Engineer: The target is a DUF3253 domain-containing protein from Alphaproteobacteria.

Target sequence: MSETIEDLVFRLASERGLGKTICPTEAAKAAAEQRGEEDWHGRLSDVRAAAVRLARRGKLAVYRKGKPVDPNNFKGIYRIGLPAPDAADETEPEAEAVITDAERSDGGDD

Starting antibody Fv: VH: QVQLQESGPGLVKPSQTLSLTCSFSGFSLNKYAVGVGWIRQPSGKGLEWLAHIFYGDDTDYNPSLKSRLTISKDTSKNQVSLKITSVTAADTAVYFCAHRHGLRLRGEYWGQGTLVTVSS VL: DIQMTQSTSSLSASVGDRVTITCRASQSINKFLNWYQQKPGKAVKLLIYYASNLASGVPSRFSGSGSGTDYTLTISSLQQEDFATYFCQQASLIPVTFGQGTKLEIK

Predicted structure:
């Protein structure tokens, strides 16, 4: 297969659909399988780099604990998914807590 | 509130470089997931995507035209530029710039377009 | 590259009619399909994104549906201002590609 890892990550997240995510492990396994590799662990850094590039373009988002994070500054366990329309995307990496629409739904909400 | 306006030379001679500028307001390219793209439409024909530029100068080009295209930005002027080298009559088209709001798919806006004619 | 085909290049209908415009992709695009309206001399307008979501400020008579390779735009009660050309566009893979357009003419 000649699919780049970036295209693979985008396709897998897209197939999962809006409001859902994939984990880096499943993307790394798919990348290794396409390349005839038995060991997928070496692909985890490639998947992370692809997820970061896609998030910088707004094609995907990197999620931690169900919330989108700044793709240029995050650590630890993450997931990859389509960006949500109402996600808090204007705050800094240690961003102010985002109050959900449900917690602020009385009055003035769109 | 989001507004985009294309400007270009109107007429360009074959083999020269076509330069286009998109001036915009109501958004900034200083945030990730925000981009500007260029699309063209030859007379009576369909739309052809050319390029996108995003935060941090991340760029995507149409592979069939990549060797002739350069997209760039000047965030202090709220402008995006596109250059197309070695033009021919096939590059005659109306050129549009469009705002791409990647995380909010609902917020895509286009300029009105500028006609560029390639003729001797 | 993903080819986008709109099998009907021109369609005539009367005010009040229900109109359906179709678009087919050469491979699955997982609902990454947008619909646009273009009128002569005007900026292109996004109508539908992600196959079925109505863009901001678009009248509710417009709707989209589909999955996989087959997608439709529906106008439930055609109005005079809906005379335009309608394009589908896939956003699944680079290069971004558009259908050739369906020109809607009002009788």
């Amino acid at each position: 297969m000649s699919e780049t890892i970036e295209d693979l990550v985008f396709r897998l997240a897209s197939e999962r659909g809006l409001g859902k995510t994939i984990c880096p492990t499943e993307a790394a396994k798919a990348a290794a399988e396409q390349r005839g590799e038995e060991d997928w662990h070496g692909r985890l850094s490639d998947v992370r780099a692809a997820a970061v590039r896609l998030a910088r373009r707004g094609k995907l988002a990197v999620y931690r604990k169900g919330k989108p994070v700044d793709p240029n500054n995050f650590k630890g366990i993450y997931r990859i998914g389509l960006p949500a329309p109402d996600a808090a995307d204007e705050t800094e990496p240690e961003a102010e807590a985002v109050i959900t629409d449900a917690e602020r739904s009385d009055g003035g909400d769109d | 509130q989001v507004q985009l306006q294309e400007s270009g030379p109107g007429l360009v001679k074959p083999s020269q470089t076509l330069s286009l500028t998109c001036s915009f307001s109501g958004f900034s390219l200083n945030k990730y997931a925000v981009g500007v793209g260029w699309i063209r439409q030859p007379s009576g024909k369909g739309l052809e995507w050319l390029a996108h530029i995003f935060y941090g100068d991340d760029t995507d080009y149409n592979p069939s035209l990549k060797s002739r295209l350069t997209i760039s930005k000047d965030t202090s002027k709220n402008q995006v530029s596109l250059k197309i080298t070695s033009v021919t009559a096939a590059d005659t088209a109306v050129y549009f710039c469009a705002h791409r709001h990647g995380l909010r798919l609902r917020g895509e806006y286009w300029g009105q377009g500028t006609l560029v004619t390639v003729s001797s | 590259d993903i080819q986008m085909t709109q099998s009907t290049s021109s369609l005539s209908a009367s005010v009040g009619d229900r109109v359906t415009i179709t678009c087919r992709a050469s491979q699955s695009i997982n609902k990454f399909l947008n619909w646009y309206q273009q009128k002569p001399g005007k900026a292109v307008k996004l109508l539908i994104y992600y196959a079925s979501n109505l863009a901001s400020g678009v009248p509710s008579r417009f709707s989209g549906s589909g999955s996989g390779t087959d997608y439709t735009l529906t106008i439930s009660s055609l109005q005079q201002e809906d005379f335009a050309t309608y394009f589908c566009q896939q956003a699944s893979l680079i290069p971004v590609t558009f259908g050739q357009g369906t020109k809607l003419e009002i009788k």

Analyst: Every structure and outcome here comes from computational prediction, and none is measured in an experiment.

Engineer: Numbering is sequential along each chain, with H: for heavy, L: for light and no prefix for the target. The first variant combines H:Y32R and H:G56E. In CDR-H1, H:Tyr32 rests against Pro71, while H:Gly56 in CDR-H2 only grazes Arg56. What happens?

Analyst: It scores far below the starting design, which remains the current lead. No reliable bound arrangement emerges. Losing an aromatic ring against proline could hurt, as could replacing a flexible glycine, but the effects cannot be separated.

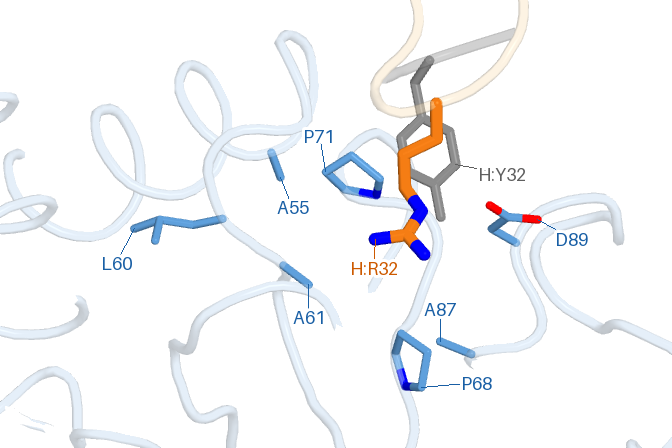
H:Y32R is overlaid on the earlier pose near Ala55, Leu60 and Pro71, with the old side chain gray, the new one orange and target residues blue. Only one of the repeated predictions is pictured each time, with dashes for its possible hydrogen bonds; the text goes by what most predictions agree on, which may be fewer bonds.

Engineer: In CDR-L1, L:Asn30 contacts Ser14 and L:Phe32 lies against Leu82. What do L:N30H and L:F32K do together?

Analyst: They are predicted to impair binding severely, and the antibody can no longer be placed with confidence. Putting a charge where a ring meets leucine is a plausible cause, though the histidine may contribute.

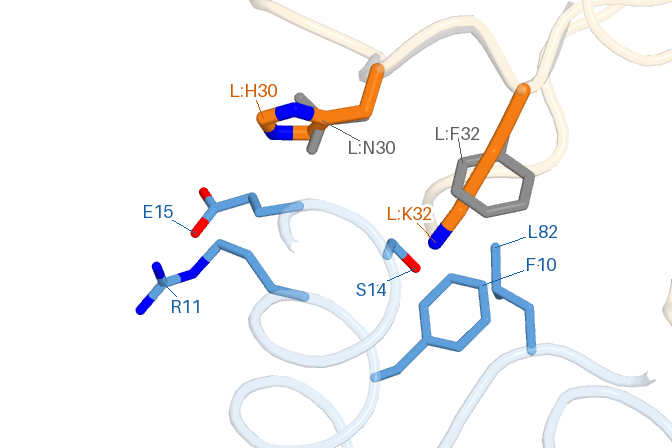
L:N30H and L:F32K are overlaid on the earlier pose beside Phe10, Ser14 and Leu82.

Engineer: L:Tyr50 in CDR-L2 sits against Leu18 and Leu82. How does L:Y50D fare?

Analyst: The modelled interaction gets much weaker, with no dependable pose to inspect. The leucines offer a hydrophobic surface that suits a broad ring. Aspartate probably leaves that surface uncovered and is costly to pull out of water.

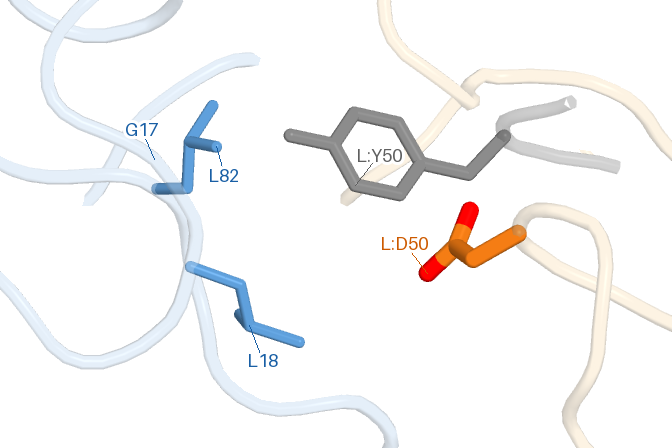
L:Y50D is shown with Gly17, Leu18 and Leu82.

Engineer: L:Ser92 in CDR-L3 makes only glancing contact with Phe10. What about L:S92Y?

Analyst: It is predicted to improve binding greatly and becomes the current lead. The tyrosine packs against Phe10 and forms a backbone-mediated hydrogen bond with Lys59. The pose shifts, and H:Asp58 stops packing against Arg57. The likely benefit is that a large ring covers a hydrophobic helix residue that serine hardly reaches.

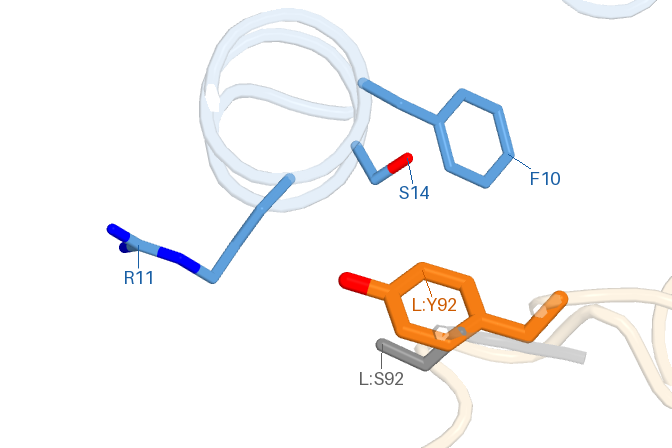
L:S92Y is shown with Phe10, Arg11 and Ser14.

Engineer: In this lead, H:Tyr55 in CDR-H2 brushes Arg56 and Asn72. What does H:Y55E do?

Analyst: Predicted binding is about the same, so tyrosine stays. The glutamate lies along Arg56, forms a salt bridge with it and hydrogen-bonds to Asn72, while H:Asp58 regains its packing against Arg57. The cost of stripping water from the charged groups may cancel what these contacts provide.

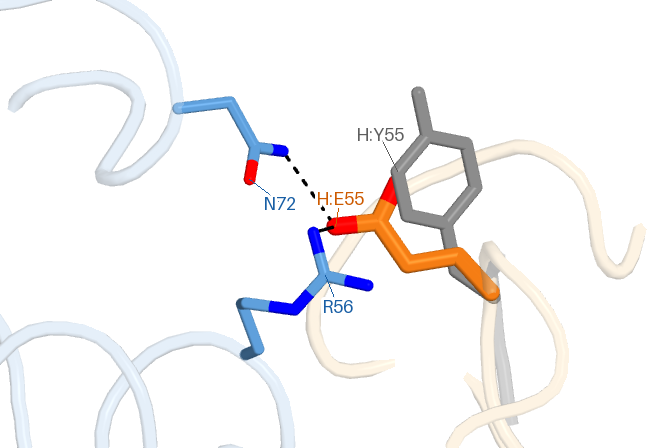
H:Y55E appears beside Arg56 and Asn72.

Engineer: Nearby, H:Asp58 rests against Arg56 and makes a salt bridge with it. How does H:D58W compare?

Analyst: It scores far below the current lead and yields no trustworthy pose. Tryptophan removes a negative charge and adds considerable bulk beside the target's arginines, so lost charge pairing, crowding or both could be responsible.

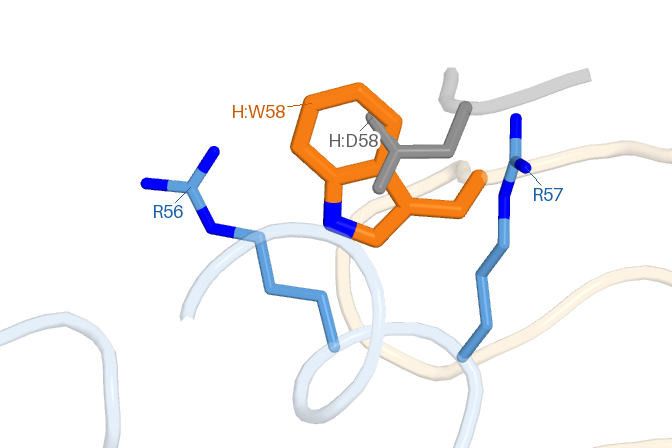
H:D58W appears beside Arg56 and Arg57.

Engineer: H:His101 in CDR-H3 has no consistent contact with the target. What follows from H:H101N?

Analyst: The modelled interaction is essentially unchanged, and the mutation is not kept. Asparagine finds no steady partner either, and contact with Pro83 passes from H:Leu103 to H:Leu105. Neither side chain at position 101 seems to contribute directly.

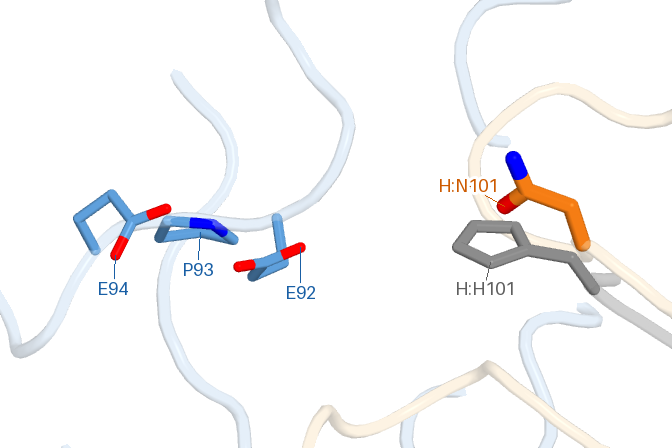
H:H101N is shown with Glu92, Pro93 and Glu94.

Engineer: H:Asp60 in CDR-H2 touches Arg57 and pairs with its charge. What about H:D60E?

Analyst: It scores about level with the current lead, which keeps aspartate. Glutamate preserves the Arg57 contacts and adds a salt bridge to Lys59. Either acid appears to fit, and the longer one's extra flexibility may offset its added reach.

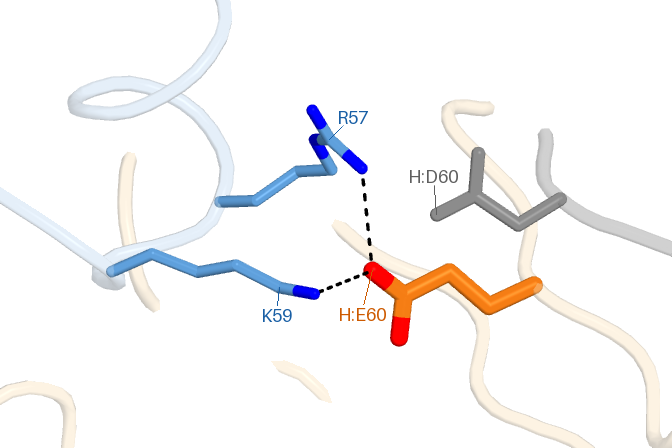
H:D60E is shown with Arg57 and Lys59.

Engineer: L:Phe32 now lies against both Phe10 and Leu82. What is the effect of L:F32H?

Analyst: The modelled interaction gets stronger, and this variant becomes the current lead. Histidine keeps the Phe10 contact, gives up Leu82 and hydrogen-bonds to Ser14. Elsewhere, H:Leu105 replaces H:Leu103 against Pro83. A compact polar ring probably suits this spot because the target helix presents an aromatic group and a hydroxyl side by side.

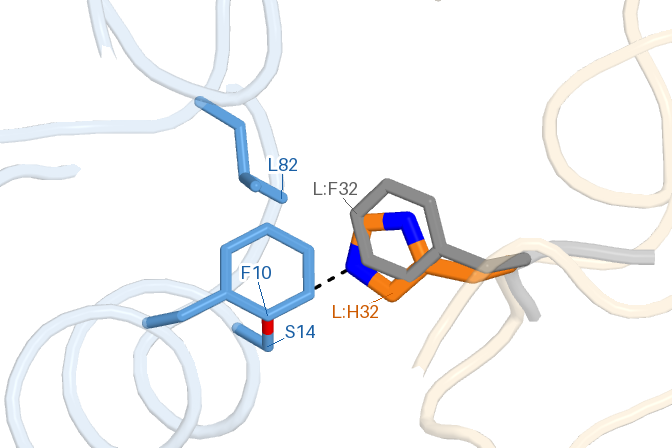
L:F32H appears with Phe10, Ser14 and Leu82.

Engineer: H:Arg104 in CDR-H3 has no stable target partner in this lead. How does the charge reversal H:R104D fare?

Analyst: Predicted binding hardly changes, so arginine stays. The aspartate just grazes Pro85. H:Tyr55 gains a hydrogen bond to Asn72 and H:Arg106 meets Pro85, while H:Leu105 leaves Pro83. Tolerance of opposite charges suggests that little depends on charge here.

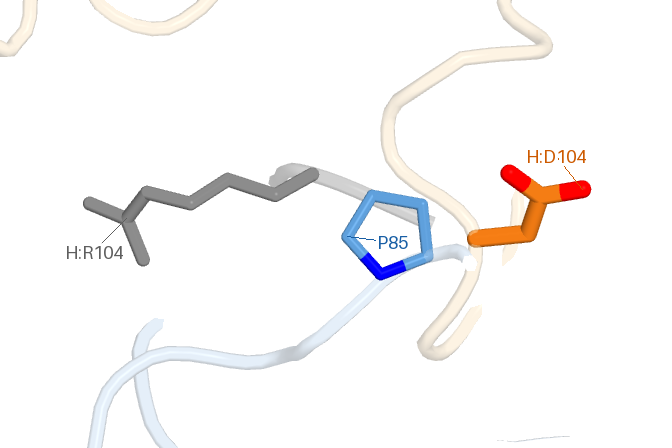
H:R104D is shown near Pro85, with the earlier binder overlaid on the new pose.

Engineer: H:Phe54 in CDR-H2 lies against Arg57. What does H:F54W do?

Analyst: It scores about the same and is not carried forward. Tryptophan also lies against Arg57. H:Leu103 takes over Pro83 from H:Leu105, H:Arg104 meets Glu92, and L:Leu93 meets Asp7. Either ring can offer arginine a flat face, so the larger one apparently adds little.

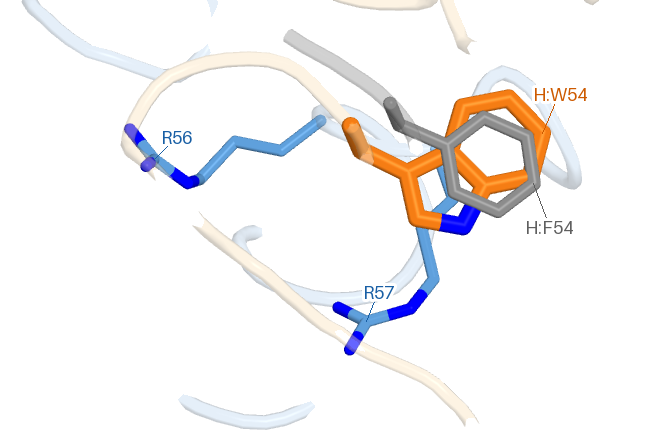
H:F54W is shown beside Arg56 and Arg57.

Engineer: L:His32 contacts Phe10 and hydrogen-bonds to Ser14, while L:Tyr50 covers Leu18 and Leu82. What about L:H32Y with L:Y50L?

Analyst: The pair is predicted to impair binding sharply, and no reliable pose remains. Leucine is hydrophobic but may not reproduce the broad surface of L:Tyr50, while tyrosine may be too large in place of L:His32. Neither mutation can be blamed alone.

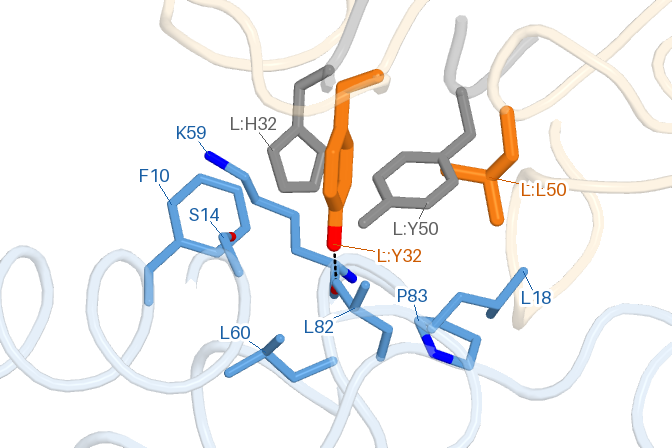
L:H32Y and L:Y50L appear with Phe10, Ser14, Leu18 and Leu82.

Engineer: With H:Phe54 against Arg57 and H:Leu105 of CDR-H3 against Pro83, how do H:F54M and H:L105I fare together?

Analyst: The modelled interaction gets far weaker. Methionine still contacts Arg57, but isoleucine only skims Pro85 and the pose moves. H:Asp58 gains packing against Arg56 but loses its salt bridge to Arg57. Arg56 also loses its backbone hydrogen bond with H:Ala33 and its packing with H:Tyr55. One or both changes in shape may unsettle the network around the arginines.

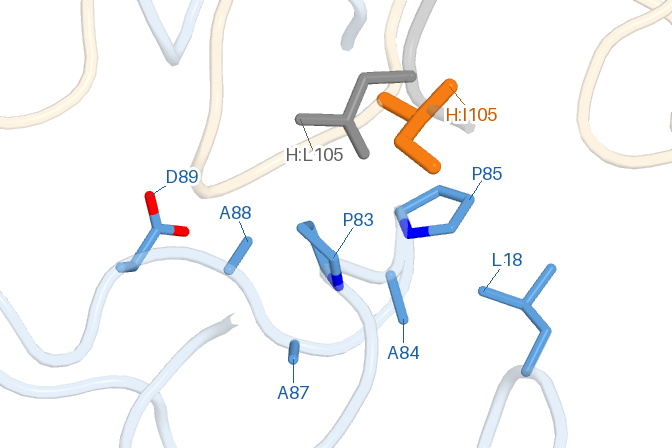
H:L105I is shown with Leu18, Pro83, Ala84 and Pro85.

Engineer: H:Ala33 in CDR-H1 bonds to Arg56 backbone to backbone. What happens with H:A33W?

Analyst: It scores roughly even with the current lead, so alanine stays. In a shifted pose, that hydrogen bond gives way to tryptophan packing against Glu92 and Pro93. H:Arg104 meets Asp86, and L:Tyr92 makes a backbone-mediated hydrogen bond with Lys59. This looks like a trade of comparable contacts.

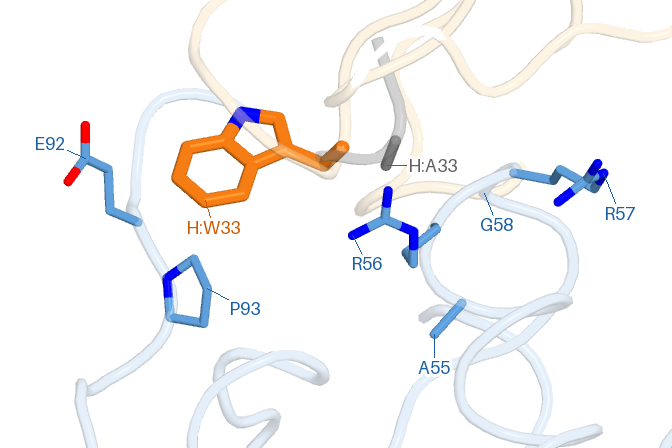
H:A33W appears with Arg56, Glu92 and Pro93.

Engineer: L:Asn30 touches Ser14, and L:Asn53 in CDR-L2 scarcely reaches Pro85. What do L:N30Y and L:N53Y do?

Analyst: Together they score above the current lead, and both are carried forward. L:Tyr30 lies along Arg11, Ser14 and Glu15, hydrogen-bonding to Glu15, while L:Tyr53 covers Leu18 and Pro85. L:His32 gains contact with Leu82, H:Leu103 meets Pro83, and H:Leu105 moves from Pro83 to Pro85. The rings probably cover surface beyond asparagine's reach, though each one's share is unknown.

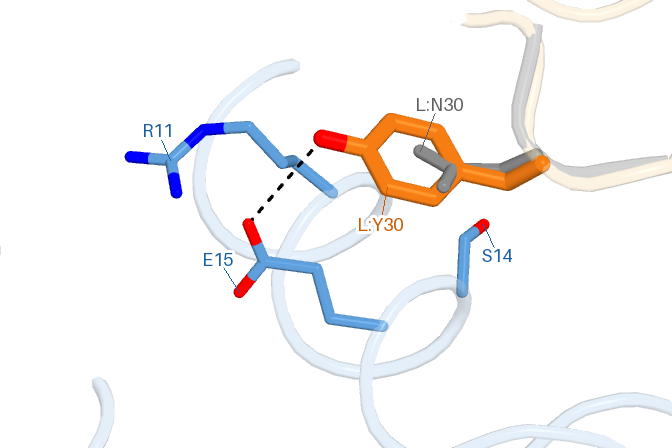
L:N30Y is shown with Arg11, Ser14 and Glu15.

Engineer: H:Arg104 now lightly brushes the target loop from Ala87 to Glu90. How does H:R104N compare?

Analyst: The modelled interaction stays about as strong, and the lead is unchanged. Asparagine makes only faint contact with Pro85 and Ala87. H:Tyr55 loses its packing and backbone hydrogen bond with Arg56, and H:Leu105 leaves Pro85. Position 104 again seems permissive, though the contacts do not explain why those losses cost so little.

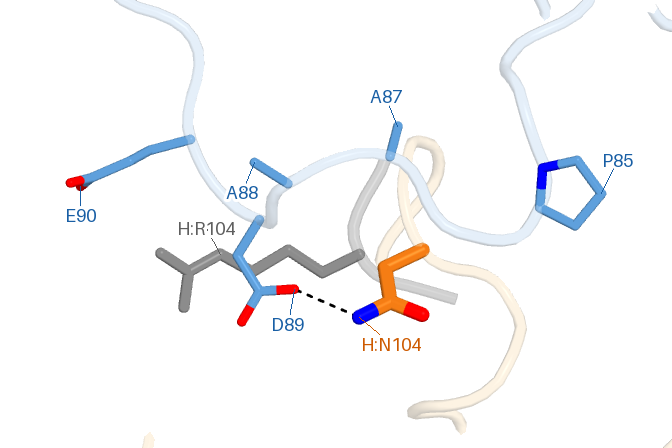
H:R104N appears with Pro85 and the stretch from Ala87 to Glu90.

Engineer: H:Ala33 has its backbone bond to Arg56, while L:His32 touches Phe10 and Leu82 and hydrogen-bonds to Ser14. What about H:A33Q with L:H32Y?

Analyst: This variant is predicted to impair binding and is set aside. Glutamine keeps the backbone bond and adds contact with Gly58. Tyrosine lies against Phe10 and Ser14 and keeps the hydrogen bond, but loses Leu82. Contacts also disappear between H:Tyr32 and Asp70, H:Leu105 and Pro85, and L:Tyr92 and Arg11. Both variants containing L:H32Y score lower, which suggests a poorer fit than histidine, but neither isolates it.

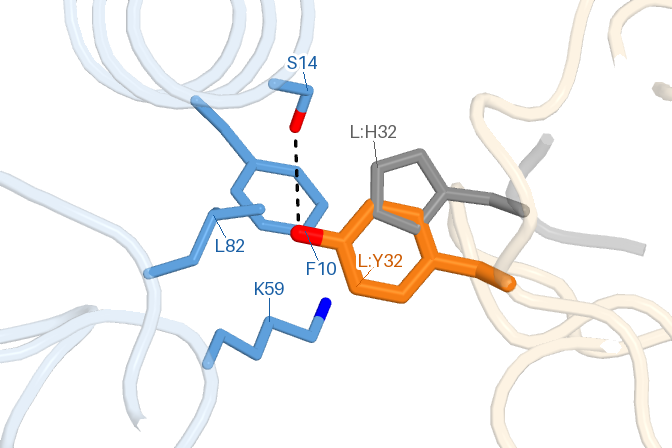
L:H32Y is shown with Phe10, Ser14, Lys59 and Leu82.

Engineer: Which design ranks highest overall?

Analyst: The one carrying L:N30Y, L:F32H, L:N53Y and L:S92Y, with the heavy chain unchanged. It scores far above the start, and its interface is predicted with confidence.

Final sequence: VH: QVQLQESGPGLVKPSQTLSLTCSFSGFSLNKYAVGVGWIRQPSGKGLEWLAHIFYGDDTDYNPSLKSRLTISKDTSKNQVSLKITSVTAADTAVYFCAHRHGLRLRGEYWGQGTLVTVSS VL: DIQMTQSTSSLSASVGDRVTITCRASQSIYKHLNWYQQKPGKAVKLLIYYASYLASGVPSRFSGSGSGTDYTLTISSLQQEDFATYFCQQAYLIPVTFGQGTKLEIK

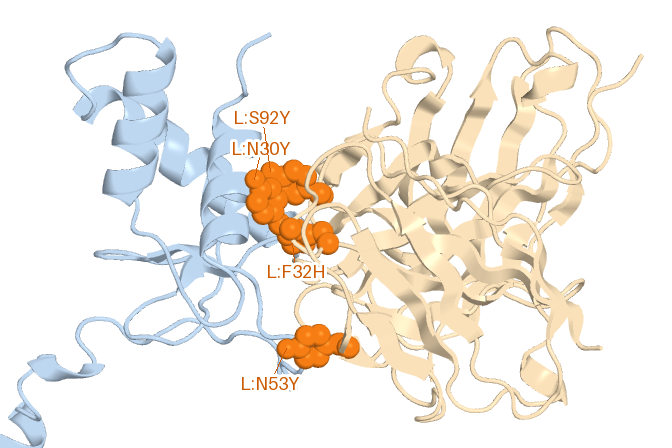
The whole final complex shows the target in pale blue, the binder in pale orange and side chains that differ from the start as orange spheres.

Engineer: What does this target want from a binder?

Analyst: The predictions favor light-chain rings across the helix face from Phe10 to Glu15 and the neighboring Leu18, Leu82 and Pro85. The clearest cases are L:Tyr92 against Phe10, L:Tyr50 against the leucines, and L:His32, which combines packing with a hydrogen bond to Ser14. L:Tyr30 and L:Tyr53 are favored as a pair.

On the heavy chain, they favor meeting Arg56 and Arg57 with acids at H:58 and H:60 and an aromatic ring at H:54. H:Tyr32 against Pro71, and H:Leu103 and H:Leu105 against Pro83 and Pro85, extend the modelled interface, though their individual importance is untested. The single substitutions at H:33, H:55, H:101 and H:104 change little, so an extra salt bridge or a larger side chain is no guarantee of a gain.

The predictions argue against aspartate at L:50 and against trading the acid at H:58 for a bulky ring. Less directly, because the evidence comes from paired mutations, they also disfavor tyrosine at L:32 and the loss of rings at H:32, H:54 or L:32.